# Side-chain swaps in a minibinder for a mitochondrial translocase subunit

The target is a mitochondrial import inner membrane translocase subunit from Protostomia.

Target sequence: SDPQLQRFMEIEAHKQRFQQVVHVMTEDCWDTCMSGTPGSKLDRKSENCIVNCVERFIDTSNFILNRLEK

Starting binder sequence: NELEEILSKQLEKILSKFEEFEKKNGSVSKKAIKLFAKLLTIIAMVKKNDIDENSPMGEAAKSAAEEIIEQLKEILKELA

In silico complex, binder last:
Amino acid sequence: SDPQLQRFMEIEAHKQRFQQVVHVMTEDCWDTCMSGTPGSKLDRKSENCIVNCVERFIDTSNFILNRLEK
Amino acid sequence: NELEEILSKQLEKILSKFEEFEKKNGSVSKKAIKLFAKLLTIIAMVKKNDIDENSPMGEAAKSAAEEIIEQLKEILKELA
């Protein structure tokens, strides 16, 4: 098979998976951080909330996966 | 993380332009705010997972961020 096509399909597959994860995290963290009264801007408090939420999501996912593999 | 630094600089640049617009006009759209949250999510993922700039996942992250930045630039044009 064509090596250029294989590389293209590999990159597209990674892009699709990455975008799906970004979408899920953004929706969940947005609901957590912005759900009450939607602000007119992304202030520093909301920015920190989003970043912390994403980090917790990643930490929880890795923790669960590591526990299941052990 | 070099990729995190690249993406963070892009975020700061576009965010600065929206802050200038907000000072003049009093608000920005909810769509723009959600796009900023999405870009922050990408940067946090790149940092936490130490994603390499030249990896397939790094290329995916750059592509996703570029799409978001282009959408933000379009919003700025509509508001101008």

All structures and effects on binding described here come from computation rather than experiment.

1. The first mutant combines I33V and A60R. Binder I33, in helix 2, lies against target W30, S40, K41 and L42, while A60, in helix 3, meets target H14, K15 and F18. Predicted affinity is far lower than for the starting design, which remains the parent sequence. No reliable bound arrangement emerges. Arginine may be repelled by target K15, but its effect cannot be separated from that of the shorter valine.

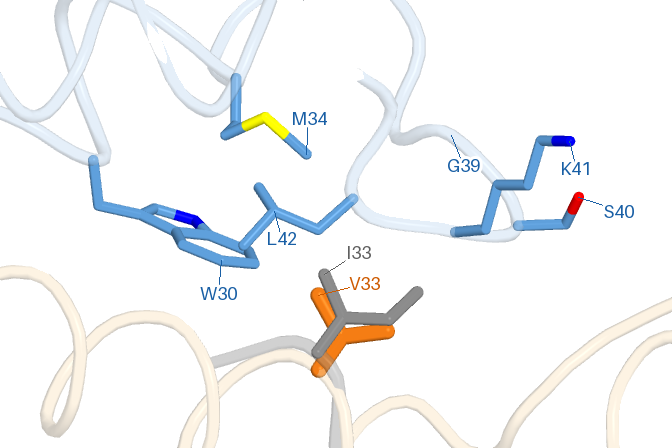
I33V overlaid on the parent's pose near target W30, S40, K41 and L42, with the old side chain gray, the new one orange and target residues blue. These views use one predicted model apiece and draw its polar contacts as dashes; the text goes by what most predictions agree on, which may be fewer bonds.

2. E22W and K30L replace two charged binder residues: E22 in helix 1, which touches target K41, and K30 in helix 2, which rests on target W30. Predicted affinity decreases sharply, and the binder cannot be placed with confidence. Losing an acid beside target K41 is a plausible cause, although either swap could be responsible.

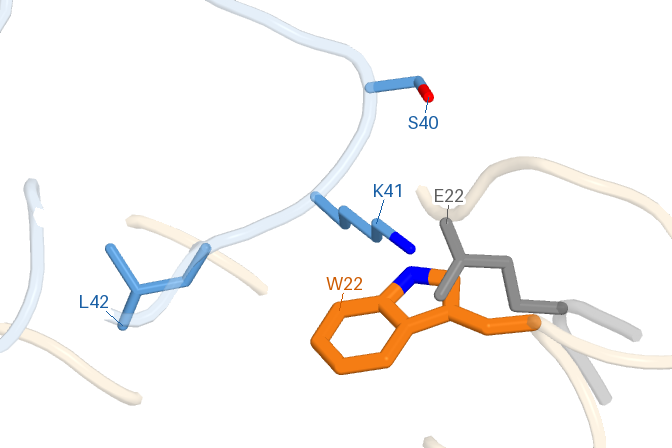
E22W beside target S40, K41 and L42.

3. The single swap K38Q alters a helix 2 lysine that leans on target V22 and T26. Predicted affinity is essentially unchanged, and the parent sequence stays. Glutamine touches the same two residues, which suggests that the positive charge contributes little here.

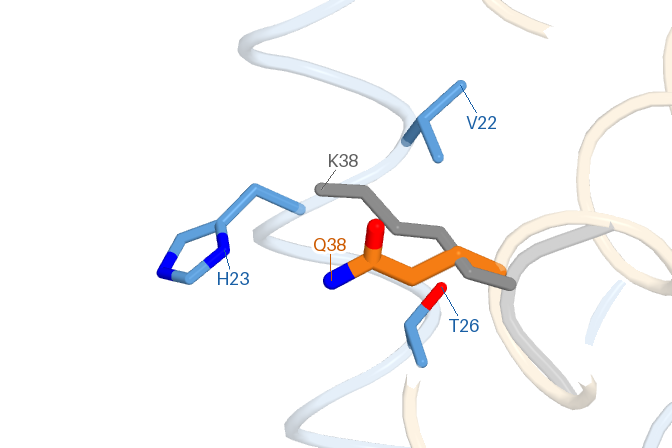
K38Q with target V22, H23 and T26.

4. I42W is paired with M57S. Binder I42, in helix 2, contacts target F18 and V22, and binder M57 reaches the same phenylalanine from helix 3. This mutant has far lower predicted affinity and yields no dependable model of the complex. Tryptophan may crowd the hydrophobic patch, while the small, polar serine may leave part of it uncovered.

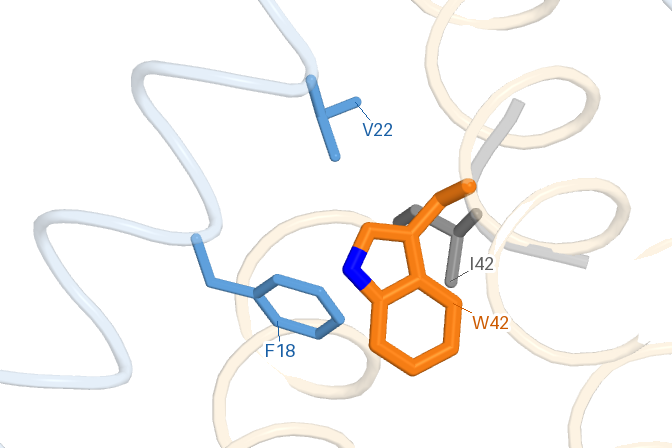
I42W with target F18 and V22.

5. A44D changes a helix 2 alanine that faces target V54, and P56Y changes a helix 3 proline that touches target H14. A large decrease in predicted affinity follows, with no trustworthy pose to inspect. Pressing a carboxylate against valine would cost it water without supplying a polar partner, though the bulky tyrosine could also contribute.

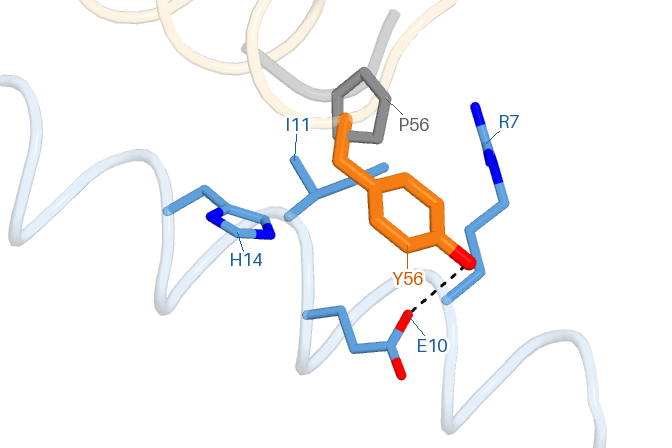
P56Y near target R7, E10, I11 and H14.

6. K38E reverses the charge of the binder lysine lying over target V22 and T26. Predicted affinity holds about level, so the swap is not kept. Glutamate preserves both contacts and adds a hydrogen bond to target H23. That bond may do little more than replace bonds to water, as often happens at exposed sites.

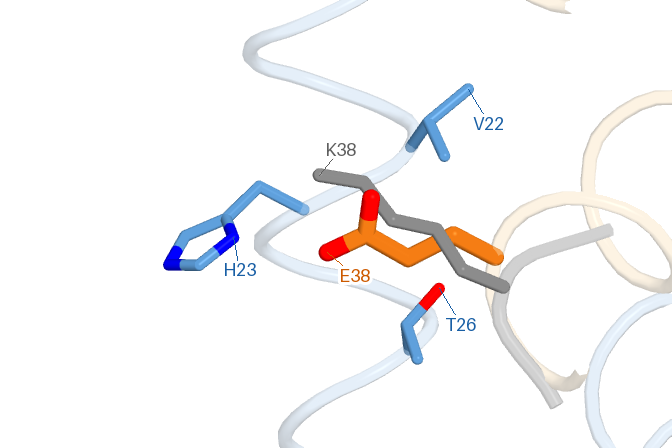
K38E with target V22, H23 and T26.

7. I33H puts a polar ring in place of the binder isoleucine that sits between target W30 and the target loop residues S40, K41 and L42. Predicted affinity increases, and this mutant becomes the parent sequence. Histidine gives up the contact with S40, keeps the others, and forms a hydrogen bond to the backbone of target L42. Loops often leave backbone groups free to pair, and satisfying one, which isoleucine cannot do, probably explains the gain.

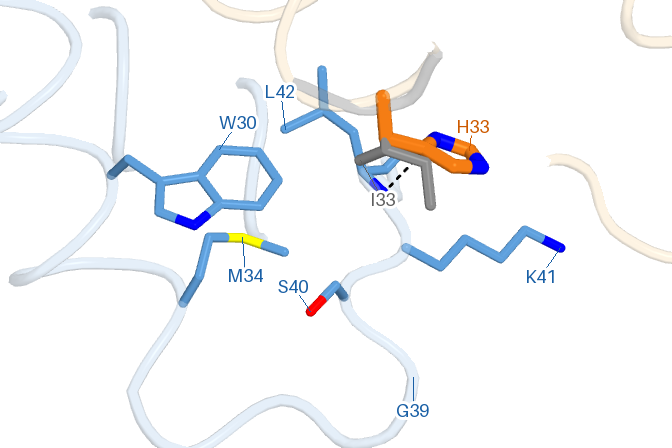
I33H among target W30, M34, G39, S40, K41 and L42.

8. Two helix 2 swaps come together in A37L and L40H. In the parent sequence, A37 touches target W30 and L40 touches target E47. Predicted affinity is lower, and both swaps are dropped. The new leucine reaches target I50 as well as W30, and the histidine stays against target E47. Nearby, binder E22 gains contact with target K41, binder K30 leaves target W30, and binder H33 moves its hydrogen bond from the backbone of target L42 to that of G39. The pair seems to shift the fit along the loop, perhaps at a cost that outweighs the added packing.

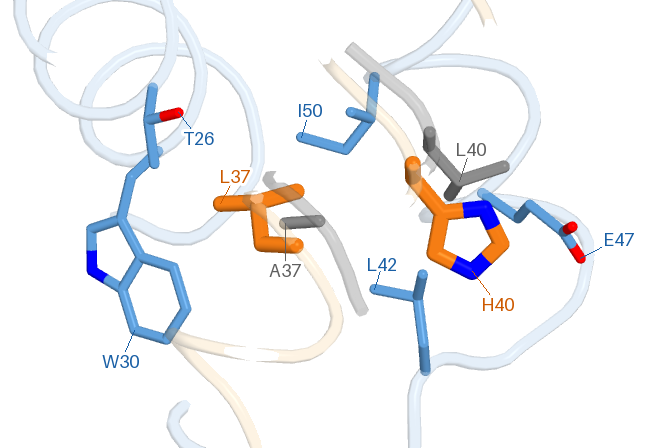
A37L and L40H with target T26, W30, L42, E47 and I50.

9. A44I enlarges the binder alanine opposite target V54. There is no appreciable change in predicted affinity, and alanine is retained. Isoleucine spans target V51 and V54, while binder L40 picks up target V51 and binder K48 picks up target E55. These extra contacts bring no evident benefit. The site does accept a larger nonpolar group, so any harm from the earlier aspartate more likely comes from charge than from size.

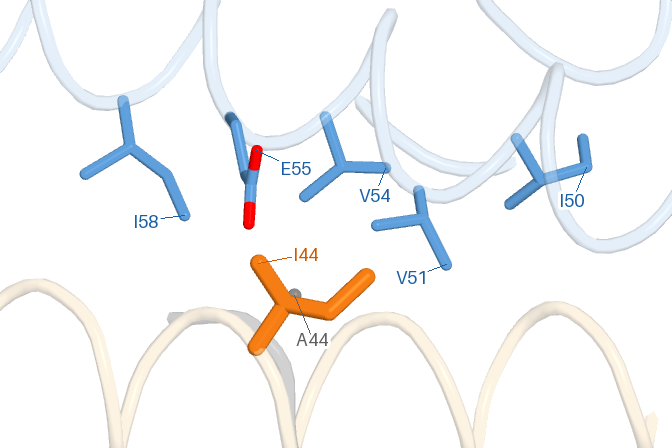
A44I facing target I50, V51, V54, E55 and I58.

10. This mutant carries K30E and S63T. Binder K30 lies against target W30 and S40, and binder S63, in helix 3, against target K15. Predicted affinity is about the same, leaving the parent sequence as it is. Glutamate keeps both of the lysine's contacts, whereas threonine only grazes target K15. Unless the two effects cancel, binder position 30 appears to accept a long polar side chain of either charge.

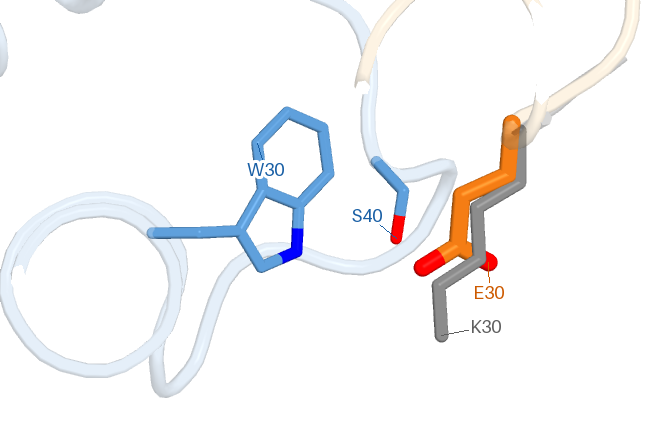
K30E beside target W30 and S40.

11. H33E and A60Y are made together. Binder H33 contacts target W30, K41 and L42 and bonds to the L42 backbone, while binder A60 sits against target H14, K15 and F18. Predicted affinity is higher, and both swaps enter the parent sequence. Glutamate keeps the backbone bond and adds a salt bridge to target K41, though it no longer packs against W30 or L42. Binder E22 now pairs with that lysine too, and binder V28 rests against it. Tyrosine covers the same residues as alanine and forms a hydrogen bond with target H14. Binder I42, M45 and P56 lose touch with target F18, V21 and H14, respectively. Better charge pairing at the loop, a broader aromatic surface on helix 3, or both may outweigh those losses.

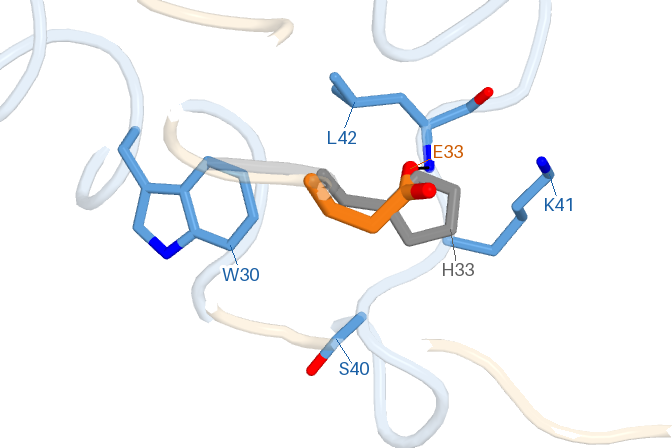
H33E with target W30, S40, K41 and L42.

12. In the next mutant, E22P accompanies K34E. Binder E22 forms a salt bridge with target K41, and binder K34, in helix 2, forms one with target E27 while lying along W30. Predicted affinity decreases greatly, and no bound pose is reliable. Both swaps remove a partner from an ion pair. In addition, proline may distort helix 1, and the new glutamate may repel target E27.

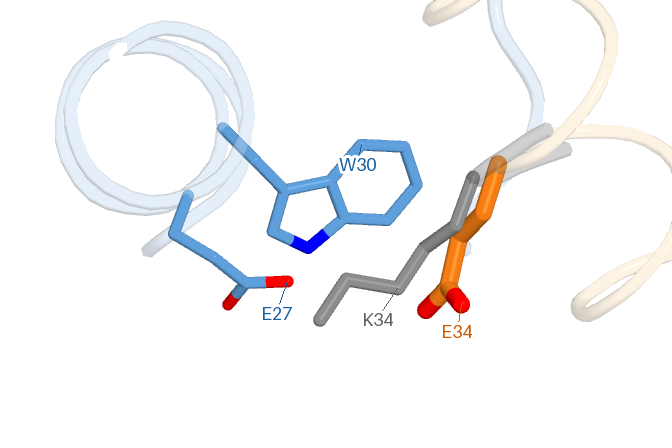
K34E overlaid on the parent's pose beside target E27 and W30.

13. L40F alone replaces the binder leucine that rests on target E47. The result is lower predicted affinity, so leucine stays. Phenylalanine touches target I50 as well as E47. Binder E33 and M57 gain contacts with target L42 and L68, respectively, while binder V28 loses target K41. The contacts do not readily explain the decrease. Taken with the mutant containing L40H, it suggests that a flat, rigid ring fits here less well than leucine.

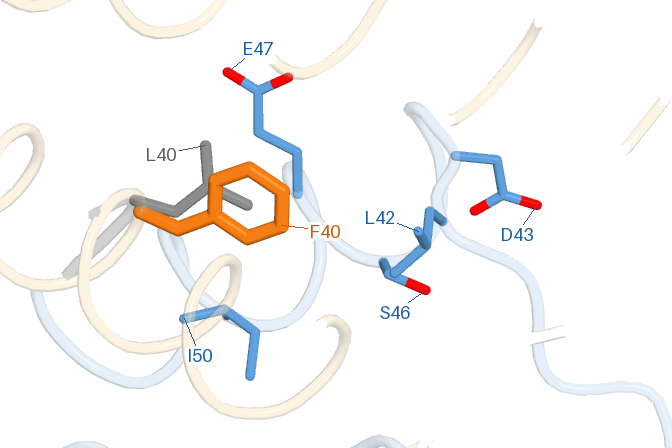
L40F among target L42, D43, S46, E47 and I50.

14. A61K introduces lysine where a helix 3 alanine lies against target F18. Predicted affinity is much lower, and the binder's placement becomes uncertain. This time the loss can be assigned to a single swap. A long, charged side chain probably finds neither room nor enough water where the helix closes on the aromatic ring.

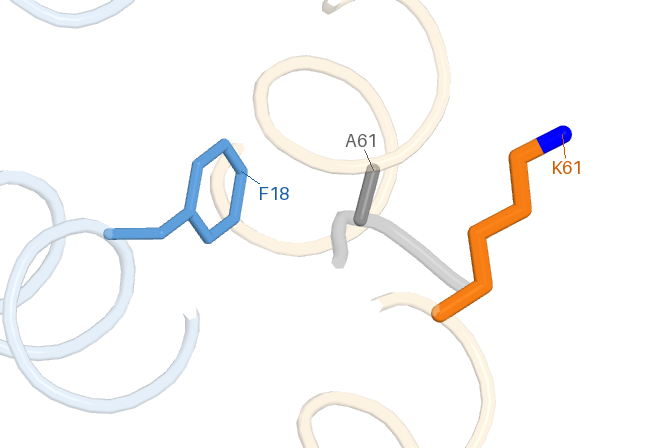
A61K overlaid on the parent's pose next to target F18.

15. E22K and K34D reverse the charges of the binder residues paired with target K41 and E27, respectively; K34 also touches target W30. Predicted affinity decreases steeply, with no credible complex to examine. Each salt bridge would become a meeting of like charges. The result agrees with mutant 12, although neither shows which position matters more.

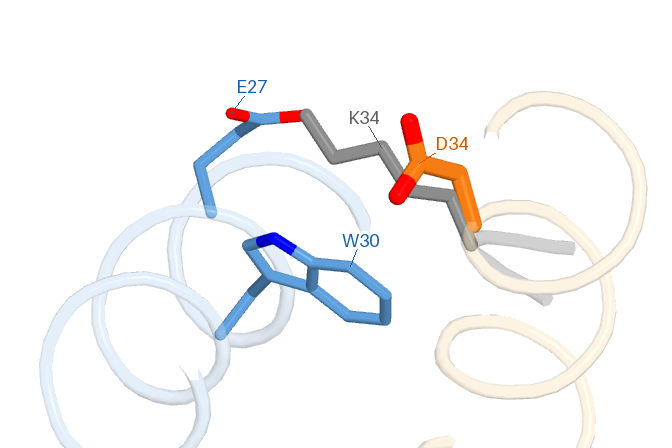
K34D overlaid on the parent's pose beside target E27 and W30.

16. L15K and E67K add two lysines to the binder. Its L15, in helix 1, has no consistent contact with the target, and its E67, in helix 3, forms a hydrogen bond with target Q19. Predicted affinity increases, making this mutant the parent sequence. The binder's new K15 forms a salt bridge with target E47, while its K67 scarcely reaches target Q19. The added ion pair is the likelier source of the gain, but neither swap is tested alone.

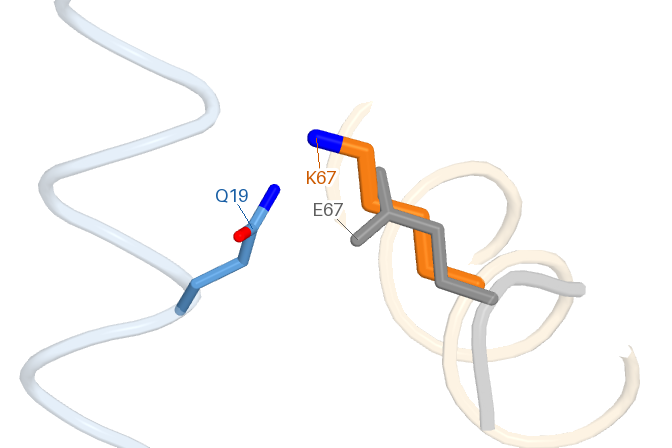
E67K beside target Q19.

17. K38A trims the binder lysine over target V22 and T26 to a methyl group. Predicted affinity stays about where it was, and the parent sequence is kept. Alanine makes only faint contact with either residue. Since glutamine and glutamate are also neutral swaps here, this side chain seems to add little to the interface.

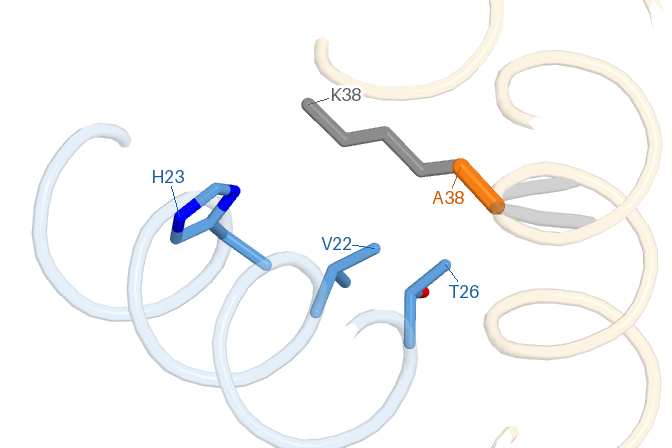
K38A with target V22, H23 and T26.

The best design overall is mutant 16. It differs from the start by L15K, I33E, A60Y and E67K, its predicted affinity is far higher, and its interface is modelled with confidence.

Final binder sequence: NELEEILSKQLEKIKSKFEEFEKKNGSVSKKAEKLFAKLLTIIAMVKKNDIDENSPMGEYAKSAAEKIIEQLKEILKELA

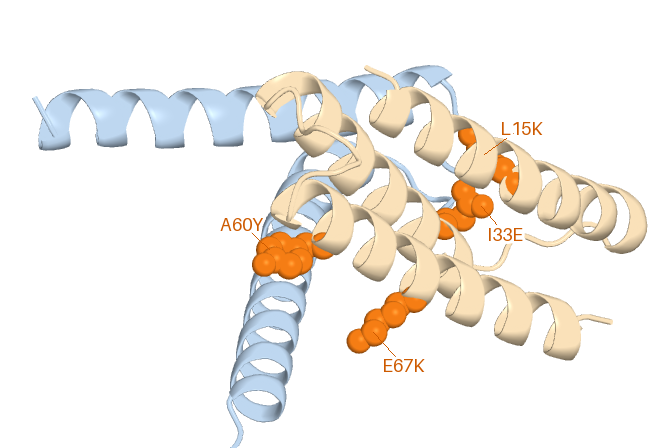
The whole final complex, with the target pale blue, the binder pale orange and the side chains that differ from the start as orange spheres.

The predictions favor a binder with a largely nonpolar center flanked by matched charges. In helix 2, T41, I42, A44 and M45 cover the target surface formed by F18, V22, M25, V51, V54 and I58. In helix 3, M57, Y60, A61 and A64 gather around target F18. Alanine suits binder position 61, position 44 takes alanine or isoleucine, and position 60 accommodates tyrosine, although its benefit is seen only together with E33.

At the target loop, the predictions favor a residue at binder position 33 that can form a hydrogen bond to the backbone of target L42, and the best design has acids at both 22 and 33 around target K41. Binder lysines at 15, 34 and 48 complement target E47, E27 and D59, respectively. Binder position 38 tolerates varied side chains, and position 30 appears to accept either charge.

The predictions disfavor lysine at binder position 61, a ring at 40, and the joint loss of the salt bridges at 22 and 34. Paired swaps also warn, less directly, against aspartate at 44, arginine at 60, and disturbing I42 and M57. Added contacts alone do not reliably raise predicted affinity: each gain here comes with a new hydrogen bond or salt bridge to the target loop or nearby E47, while the nonpolar center stays largely intact.